Client: The target is the addiction module antidote protein, and the sequence used may be one domain of it.
Target sequence: MKEEPSKPPRDRSHDEAMAELYRDDPALALELINNILVDGDHGELLAVLRQLTRAFGGVPAVAQAAKLNPTQLYRTLSPEGNPSLSTLTAILDAMGLRLAVEPRQPERPFPAPAA
The binder is a 64-residue minibinder, and this is the first baseline.
Starting binder: QEEEARSLRIRRIIIILIIIYIFFQRAKANADDDDDDGDEDDDEEYYLRMLFRRFEKILRRAAQ

In silico complex, binder last:
């Protein structure tokens, strides 16, 4: 069986392109999520998490890794979803990501500790 | 070394912005053809605009 010549799928190519980029450089997803969390926009966060879920194997794979009910995960990621903190951390952990807290205000570093 | 890694990161983000921009232009062209029913599919255009703004912000911080 030989590989078929690729034809551009027109309807979802941006999702697949972004999914590939996130898999190639997971730091991109990390920075994107952190940037969104600064503003607290739940709609943008949910949309990005849906895109990342596709990159990490879809709702069944992510739900299994996060130990969540797949129906619950699907609903949580819907546009009206409102994930609890524990649900959010479980989803991110399934993607190999961990929540961390950073200073919010722009700051000059105080004297850095040696190494 | 750190300057080379930073430069490579900046190049990657610029490439991502170009890709998002291309898909955004495609989404705008499709909206012109979209007589279907405006079934919240305009969120593709909104989503791509949001992604562009977010990565542009990330680029600015990386360039500083």
């Amino acid at each position: 069986m030989k590989e078929e010549p690729s034809k551009p799928p027109r309807d979802r190519s941006h999702d697949e392109a972004m999914a590939e980029l996130y898999r190639d450089d997971p730091a991109l997803a990390l920075e994107l999520i952190n940037n969104i969390l600064v503003d607290g926009d739940h709609g943008e966060l949910l949309a990005v998490l849906r895109q990342l879920t596709r990159a990490f194997g879809g709702v069944p794979a992510v739900a299994q890794a996060a130990k969540l009910n797949p129906t619950q995960l699907y609903r949580t990621l819907s546009p009206e979803g409102n994930p609890s903190l524990s649900t959010l951390t479980a989803i991110l952990d399934a993607m190999g990501l961990r929540l961390a807290v950073e200073p919010r205000q722009p700051e000059r570093p105080f004297p850095a500790p040696a190494a | 070394q750190e300057e080379e890694a930073r430069s490579l990161r900046i190049r990657r983000i610029i490439i991502i912005l170009i890709i998002i921009y291309i898909f955004f232009q495609r989404a705008k062209a499709n909206a012109d053809d979209d007589d279907d029913d405006g079934d919240e599919d305009d969120d593709e255009e909104y989503y791509l605009r949001m992604l562009f703004r977010r990565f542009e912000k990330i680029l600015r911080r990386a360039a500083q």
What does the site look like?

Consultant: Mostly helical. Greasy target residues such as M18, L21, L28, L32 and I36 lie among acidic ones, including D24, D25, E31, D39 and E44, with polar H14, N35 and Q51 also in reach. The binder meets them with two helices, called helix 1 and helix 2 here. Everything that follows, structures and outcomes alike, is computed by a model that scores the interface; nothing has been measured.

Client: Start with helix 1. What does I16V do?

Consultant: This candidate comes out ahead in the prediction, so V16 joins the baseline. I16 packs against the target's L28, and V16 does the same. Valine is smaller but just as greasy, so it may simply fit a little better; the contacts themselves show no difference.

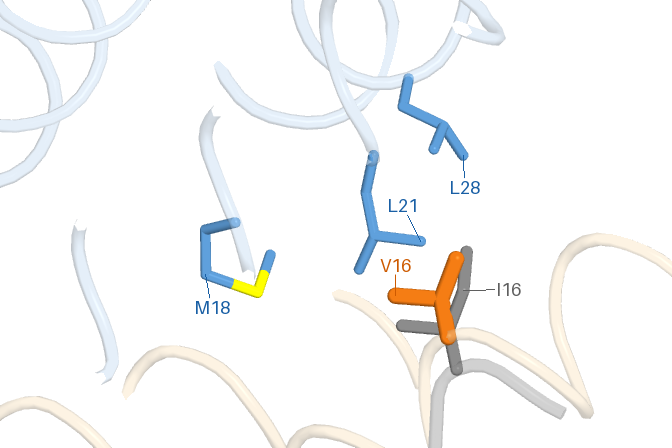
The binder change I16V, with the old side chain in gray, the new one in orange and target residues M18, L21 and L28 in blue. Dashes in these pictures mark polar contacts in a single prediction; a bond that most other predictions lack is treated as absent in the text.

Client: On helix 2, L48N?

Consultant: It is predicted to bind far more weakly, and the baseline keeps L48. In the baseline, L48 packs against the target's H14. With N48 the model no longer settles on a reliable placement of the binder, so there are no new contacts to read. A likely reason is that polar asparagine is a poor substitute for leucine's greasy contact.

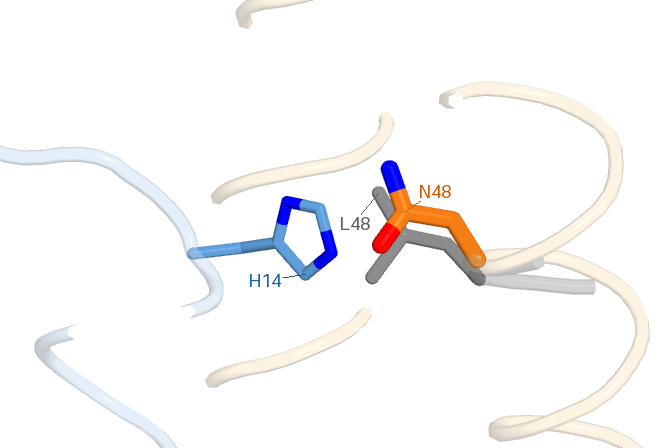
The binder change L48N beside target residue H14.

Client: And L48M, at the same position?

Consultant: A predicted loss again, though a smaller one, so L48 stays. M48 still packs against H14, and the differences lie elsewhere. Binder residues R12, I15 and I19 pick up contacts with the target's L28, L21 and H14 respectively, while V16 loses L28, F23 loses A17 and E44 loses its packing on H14. That mixed exchange doesn't clearly explain the result.

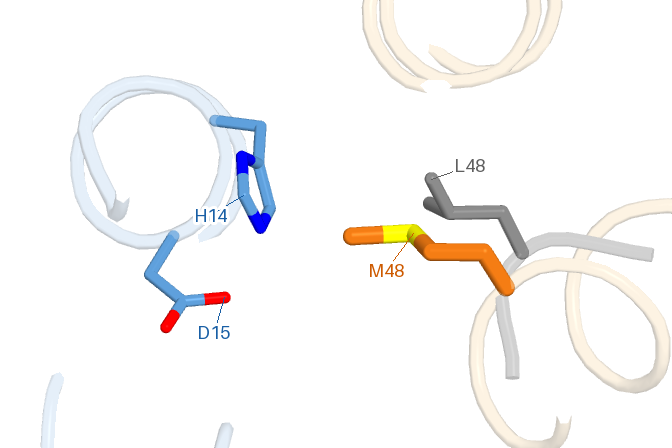
The binder change L48M, with target residues H14 and D15.

Client: What about three changes on helix 2 together, L48N+R54L+K57L?

Consultant: This candidate is expected to be much worse than the baseline, which is unchanged. R54 begins with salt bridges to the target's D39 and E44, hydrogen bonds to N35 and packing on L32, N35 and I36; K57 packs on N35 and has a salt bridge to D39. The binder then shifts to a different pose. There L54 packs on M18, L21, Y22, L28 and L32, L57 packs on L28, E31 and L32, and N48 has no lasting contact. Greasy contact probably doesn't repay the lost charge pairs, but the three changes can't be separated.

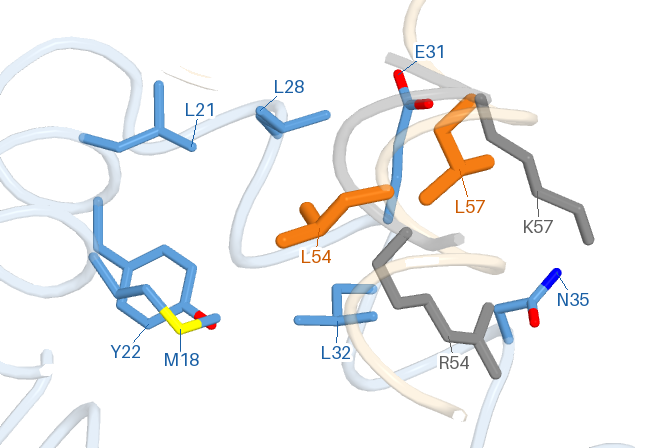
The binder changes R54L and K57L, with the old binder laid onto the new pose, near target residues M18, L21, Y22, L28, E31, L32 and N35.

Client: Then R54Y by itself?

Consultant: That is expected to hurt badly, and R54 remains. The model finds no dependable pose for Y54, so only the old contacts can be discussed: the salt bridges to D39 and E44, the hydrogen bonds to N35 and the packing around them. Tyrosine has no positive charge to offer those two acids, which probably matters here.

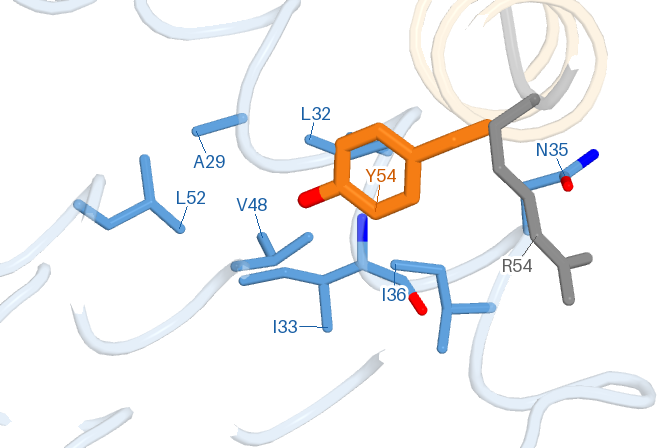
The binder change R54Y, laid onto the earlier design's pose, with target residues A29, L32, I33, N35, I36, V48 and L52.

Client: K57T, one turn further along helix 2?

Consultant: Far behind the baseline in the prediction, so K57 is kept. K57 packs on the target's N35 and forms a salt bridge with D39. With T57 the predicted placement becomes unreliable. Threonine is shorter and uncharged, so losing the pairing with D39 is a plausible cause.

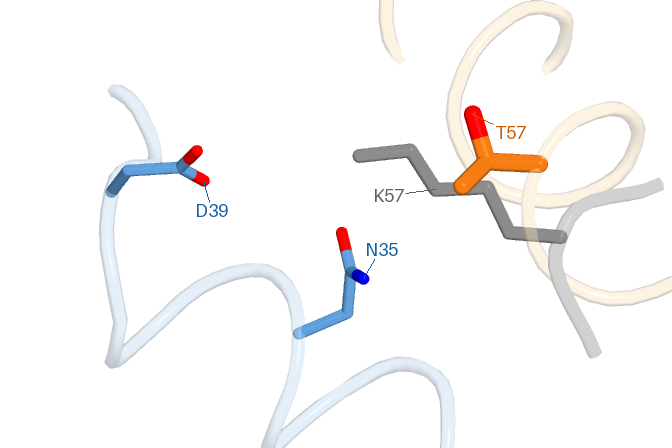
The binder change K57T, with target residues N35 and D39.

Client: Back on helix 1, how does I20T fare?

Consultant: It is predicted to bind more tightly, and T20 enters the baseline beside V16. I20 packs on the target's M18, whereas T20 makes a hydrogen bond to H14. I15 also gains packing on L21. There is a price: F23 loses A17, and E44 of the binder loses both its hydrogen bond to H14 and its packing there. A small polar side chain beside a polar histidine may be what helps.

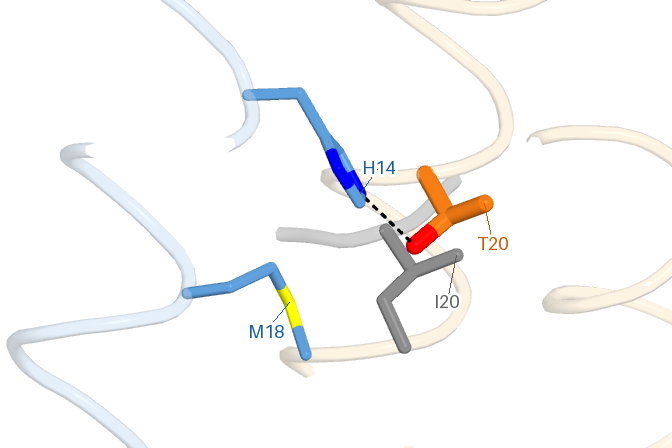
The binder change I20T, with target residues H14 and M18.

Client: Now a candidate spanning both helices, V16A+I19V+M50R?

Consultant: A large predicted loss, so none of the three is adopted. V16 packs on M18 and I19 on A17 beforehand; A16 and V19 are left with only light contacts. R50 keeps M50's packing on the target's E44 and adds a salt bridge to it. Elsewhere, Y47 loses V48 and Q51, and I58 loses N35. The smaller side chains on helix 1 may cost more than the new charge pair returns, but no single change can be blamed.

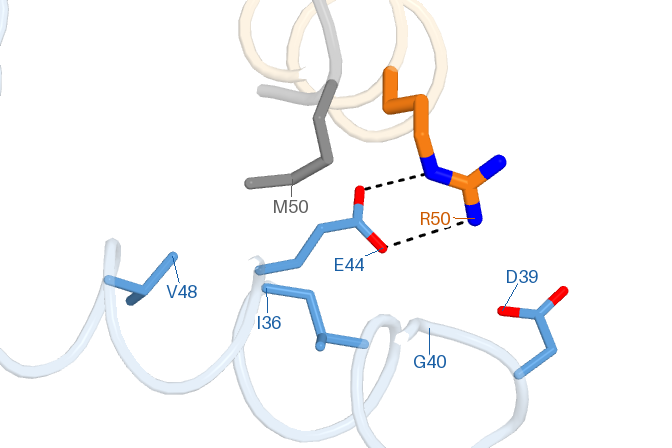
The binder change M50R, with target residues I36, D39, G40, E44 and V48.

Client: Another trio, R9F+I13T+R61K?

Consultant: This one comes out ahead, and all three changes move into the baseline. R9 has a salt bridge with the target's D25; F9 gives that up and packs on A27, L28 and E31 instead. Position 13 touches L28 only lightly before and after, and K61 has a slight contact with E31 where R61 has nothing steady. The new aromatic packing at position 9 is the most visible difference, but the gain belongs to the set.

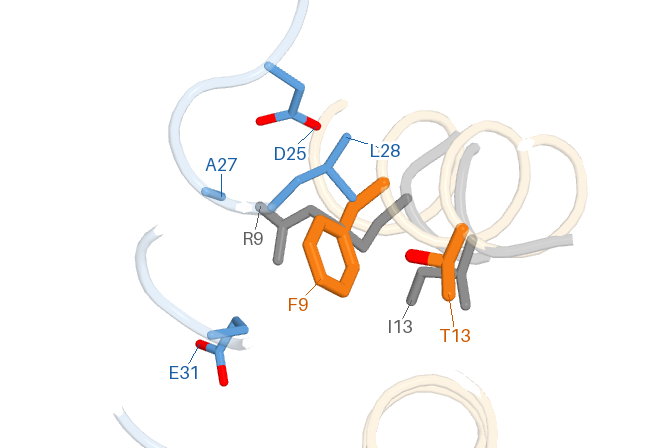
The binder changes R9F and I13T, with target residues D25, A27, L28 and E31.

Client: E2N, near the start of helix 1?

Consultant: It is predicted to be about level with the baseline, which keeps E2. Neither E2 nor N2 holds a steady contact with the target, which fits a change of little consequence.

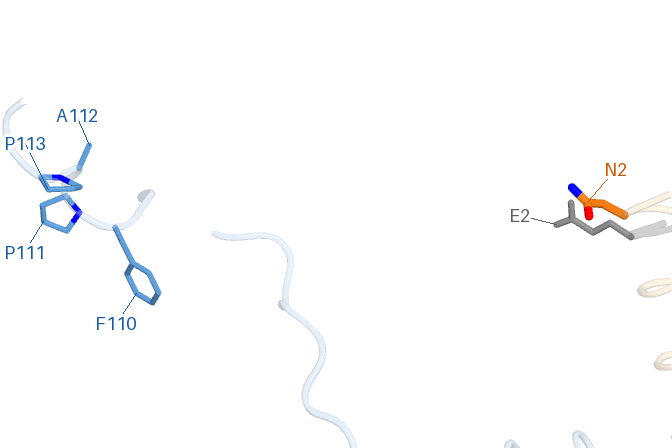
The binder change E2N, with target residues F110, P111, A112 and P113.

Client: And R12I, further along the same helix?

Consultant: Predicted to bind much more weakly; R12 stays. R12 packs on the target's D24 and D25 and has a salt bridge with D25. The model can't place the I12 version with confidence. Isoleucine carries no charge to pair with an acidic patch, a likely reason for the drop.

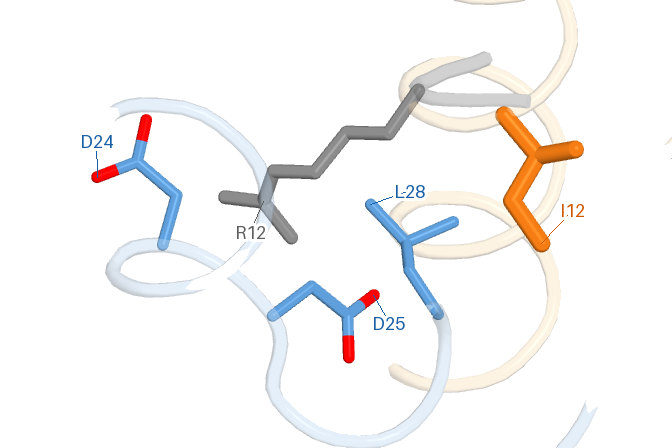
The binder change R12I, laid onto the earlier design's pose, with target residues D24, D25 and L28.

Client: L51Q, on helix 2?

Consultant: This change is expected to hurt a great deal, so the baseline stands. The binder's L51 packs on the target's L32. Its replacement trades that for a hydrogen bond to the target's own Q51. T20 gains packing on H14, but I19 loses A17, and Y47 loses V48 and Q51. Polar glutamine probably serves poorly where leucine had greasy contact.

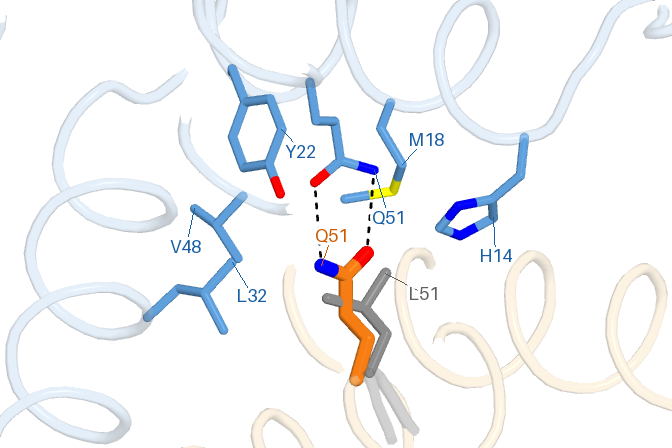
The binder change L51Q, with target residues H14, M18, Y22, L32, V48 and Q51.

Client: Return to position 2, this time with E2M?

Consultant: Well behind the baseline in the prediction, and E2 is retained. E2 has no steady target contact to lose, and the model gives no trustworthy pose with M2. The contacts therefore don't explain the result.

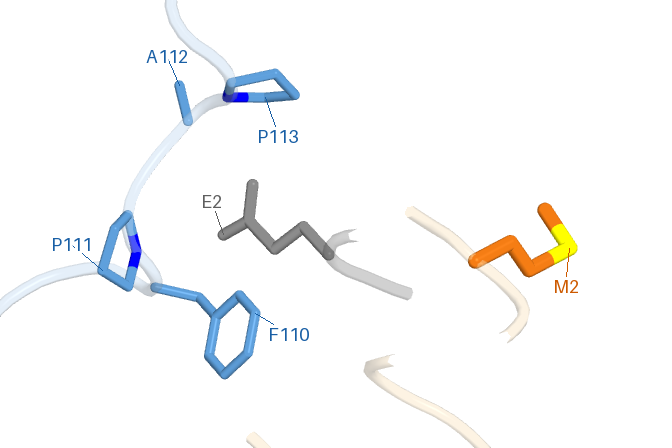
The binder change E2M, laid onto the earlier design's pose, with target residues F110, P111, A112 and P113.

Client: Position 20 again: T20L?

Consultant: A large predicted loss, so T20 stays. T20's hydrogen bond to the target's H14 disappears, and L20 only grazes M18. F23 regains A17 and E44 regains its contacts with H14, but I15 loses L21 and I19 loses A17. Greasy leucine can't replace the polar contact with H14, which may be why those regained contacts aren't enough.

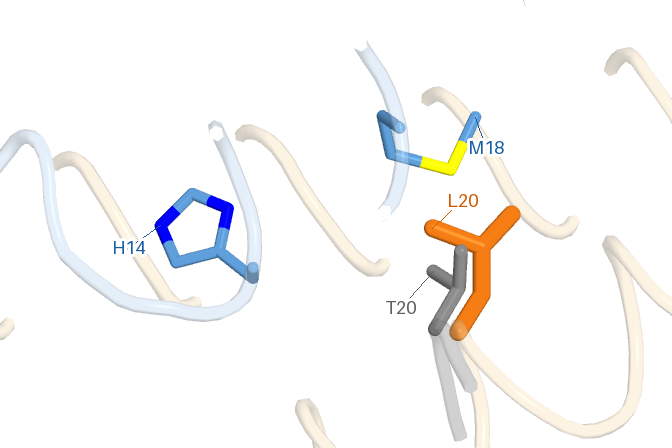
The binder change T20L, with target residues H14 and M18.

Client: F55R, on helix 2?

Consultant: It is predicted to be far weaker, and F55 is kept. F55 packs on the target's M18, L28 and L32, and with R55 no reliable pose emerges. Putting a charge among those greasy residues is a plausible cause.

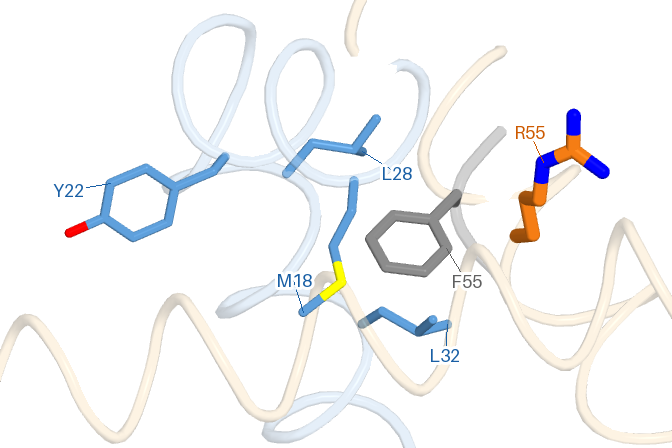
The binder change F55R, with target residues M18, Y22, L28 and L32.

Client: L51Y, which keeps a ring-bearing side chain at that position instead of a polar amide?

Consultant: Also far behind in the prediction, so L51 remains. The model has no firm placement for Y51, leaving only the old packing on L32 to go by. Tyrosine is bulkier than leucine and has a polar hydroxyl, and either could count against it.

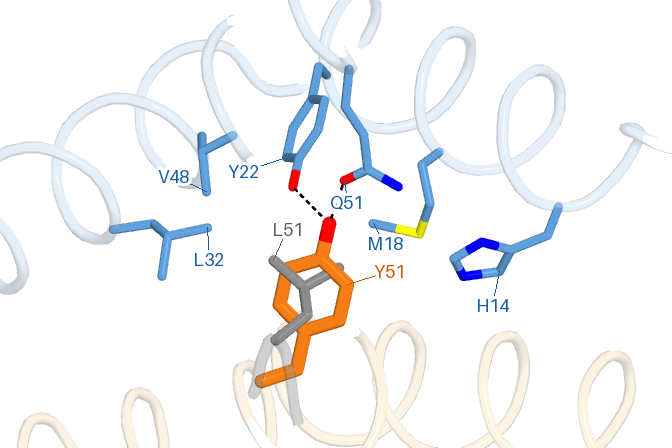
The binder change L51Y, with target residues H14, M18, Y22, L32, V48 and Q51.

Client: And R54Q?

Consultant: Much worse than the baseline by prediction, so R54 stays. Q54 still packs on the target's L32 and I36 and hydrogen-bonds to N35 and E44. It loses the packing on N35, the hydrogen bond to N35's backbone and both salt bridges, to D39 and E44. Glutamine is polar but neutral, so the missing charge is the likeliest reason.

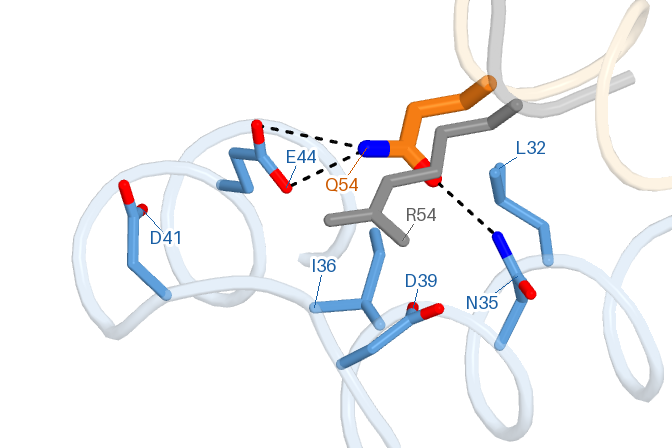
The binder change R54Q, with target residues L32, N35, I36, D39, D41 and E44.

Client: Which design stands as the overall best?

Consultant: The baseline carrying I16V, I20T, R9F, I13T and R61K. It is predicted to bind far more tightly than the starting design, with a confidently modelled interface. Whether it really binds is unknown.
Final binder: QEEEARSLFIRRTIIVLIITYIFFQRAKANADDDDDDGDEDDDEEYYLRMLFRRFEKILRKAAQ

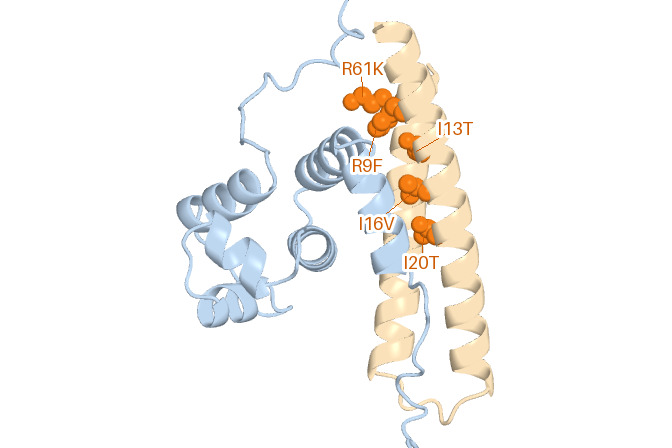
The whole final complex, with the target in pale blue, the binder in pale orange and the side chains that differ from the start as orange spheres.

Client: So what does this target want from a binder?

Consultant: The predictions favor positive charge facing its acids. R54 matters most clearly: it reaches D39, E44 and N35, and neither tyrosine nor glutamine substitutes for it. R12 facing D25 and K57 facing D39 also look worth keeping.

Between those charges, the predictions favor greasy side chains of the right size. F55 sits on M18, L28 and L32, and L51 on L32; a charge at 55, or glutamine or tyrosine at 51, is best avoided. L48 against H14 is preferred to asparagine and, less strongly, to methionine. V16 is favored over isoleucine, while shrinking it to alanine was tried only alongside other changes, so that warning is tentative.

Position 20 is the exception on helix 1: small, polar threonine near H14 is favored over both isoleucine and leucine. F9 packing on A27, L28 and E31 looks promising, though its benefit isn't separated from that of T13 and K61. Position 2 tolerates asparagine but not methionine, for reasons the contacts don't show.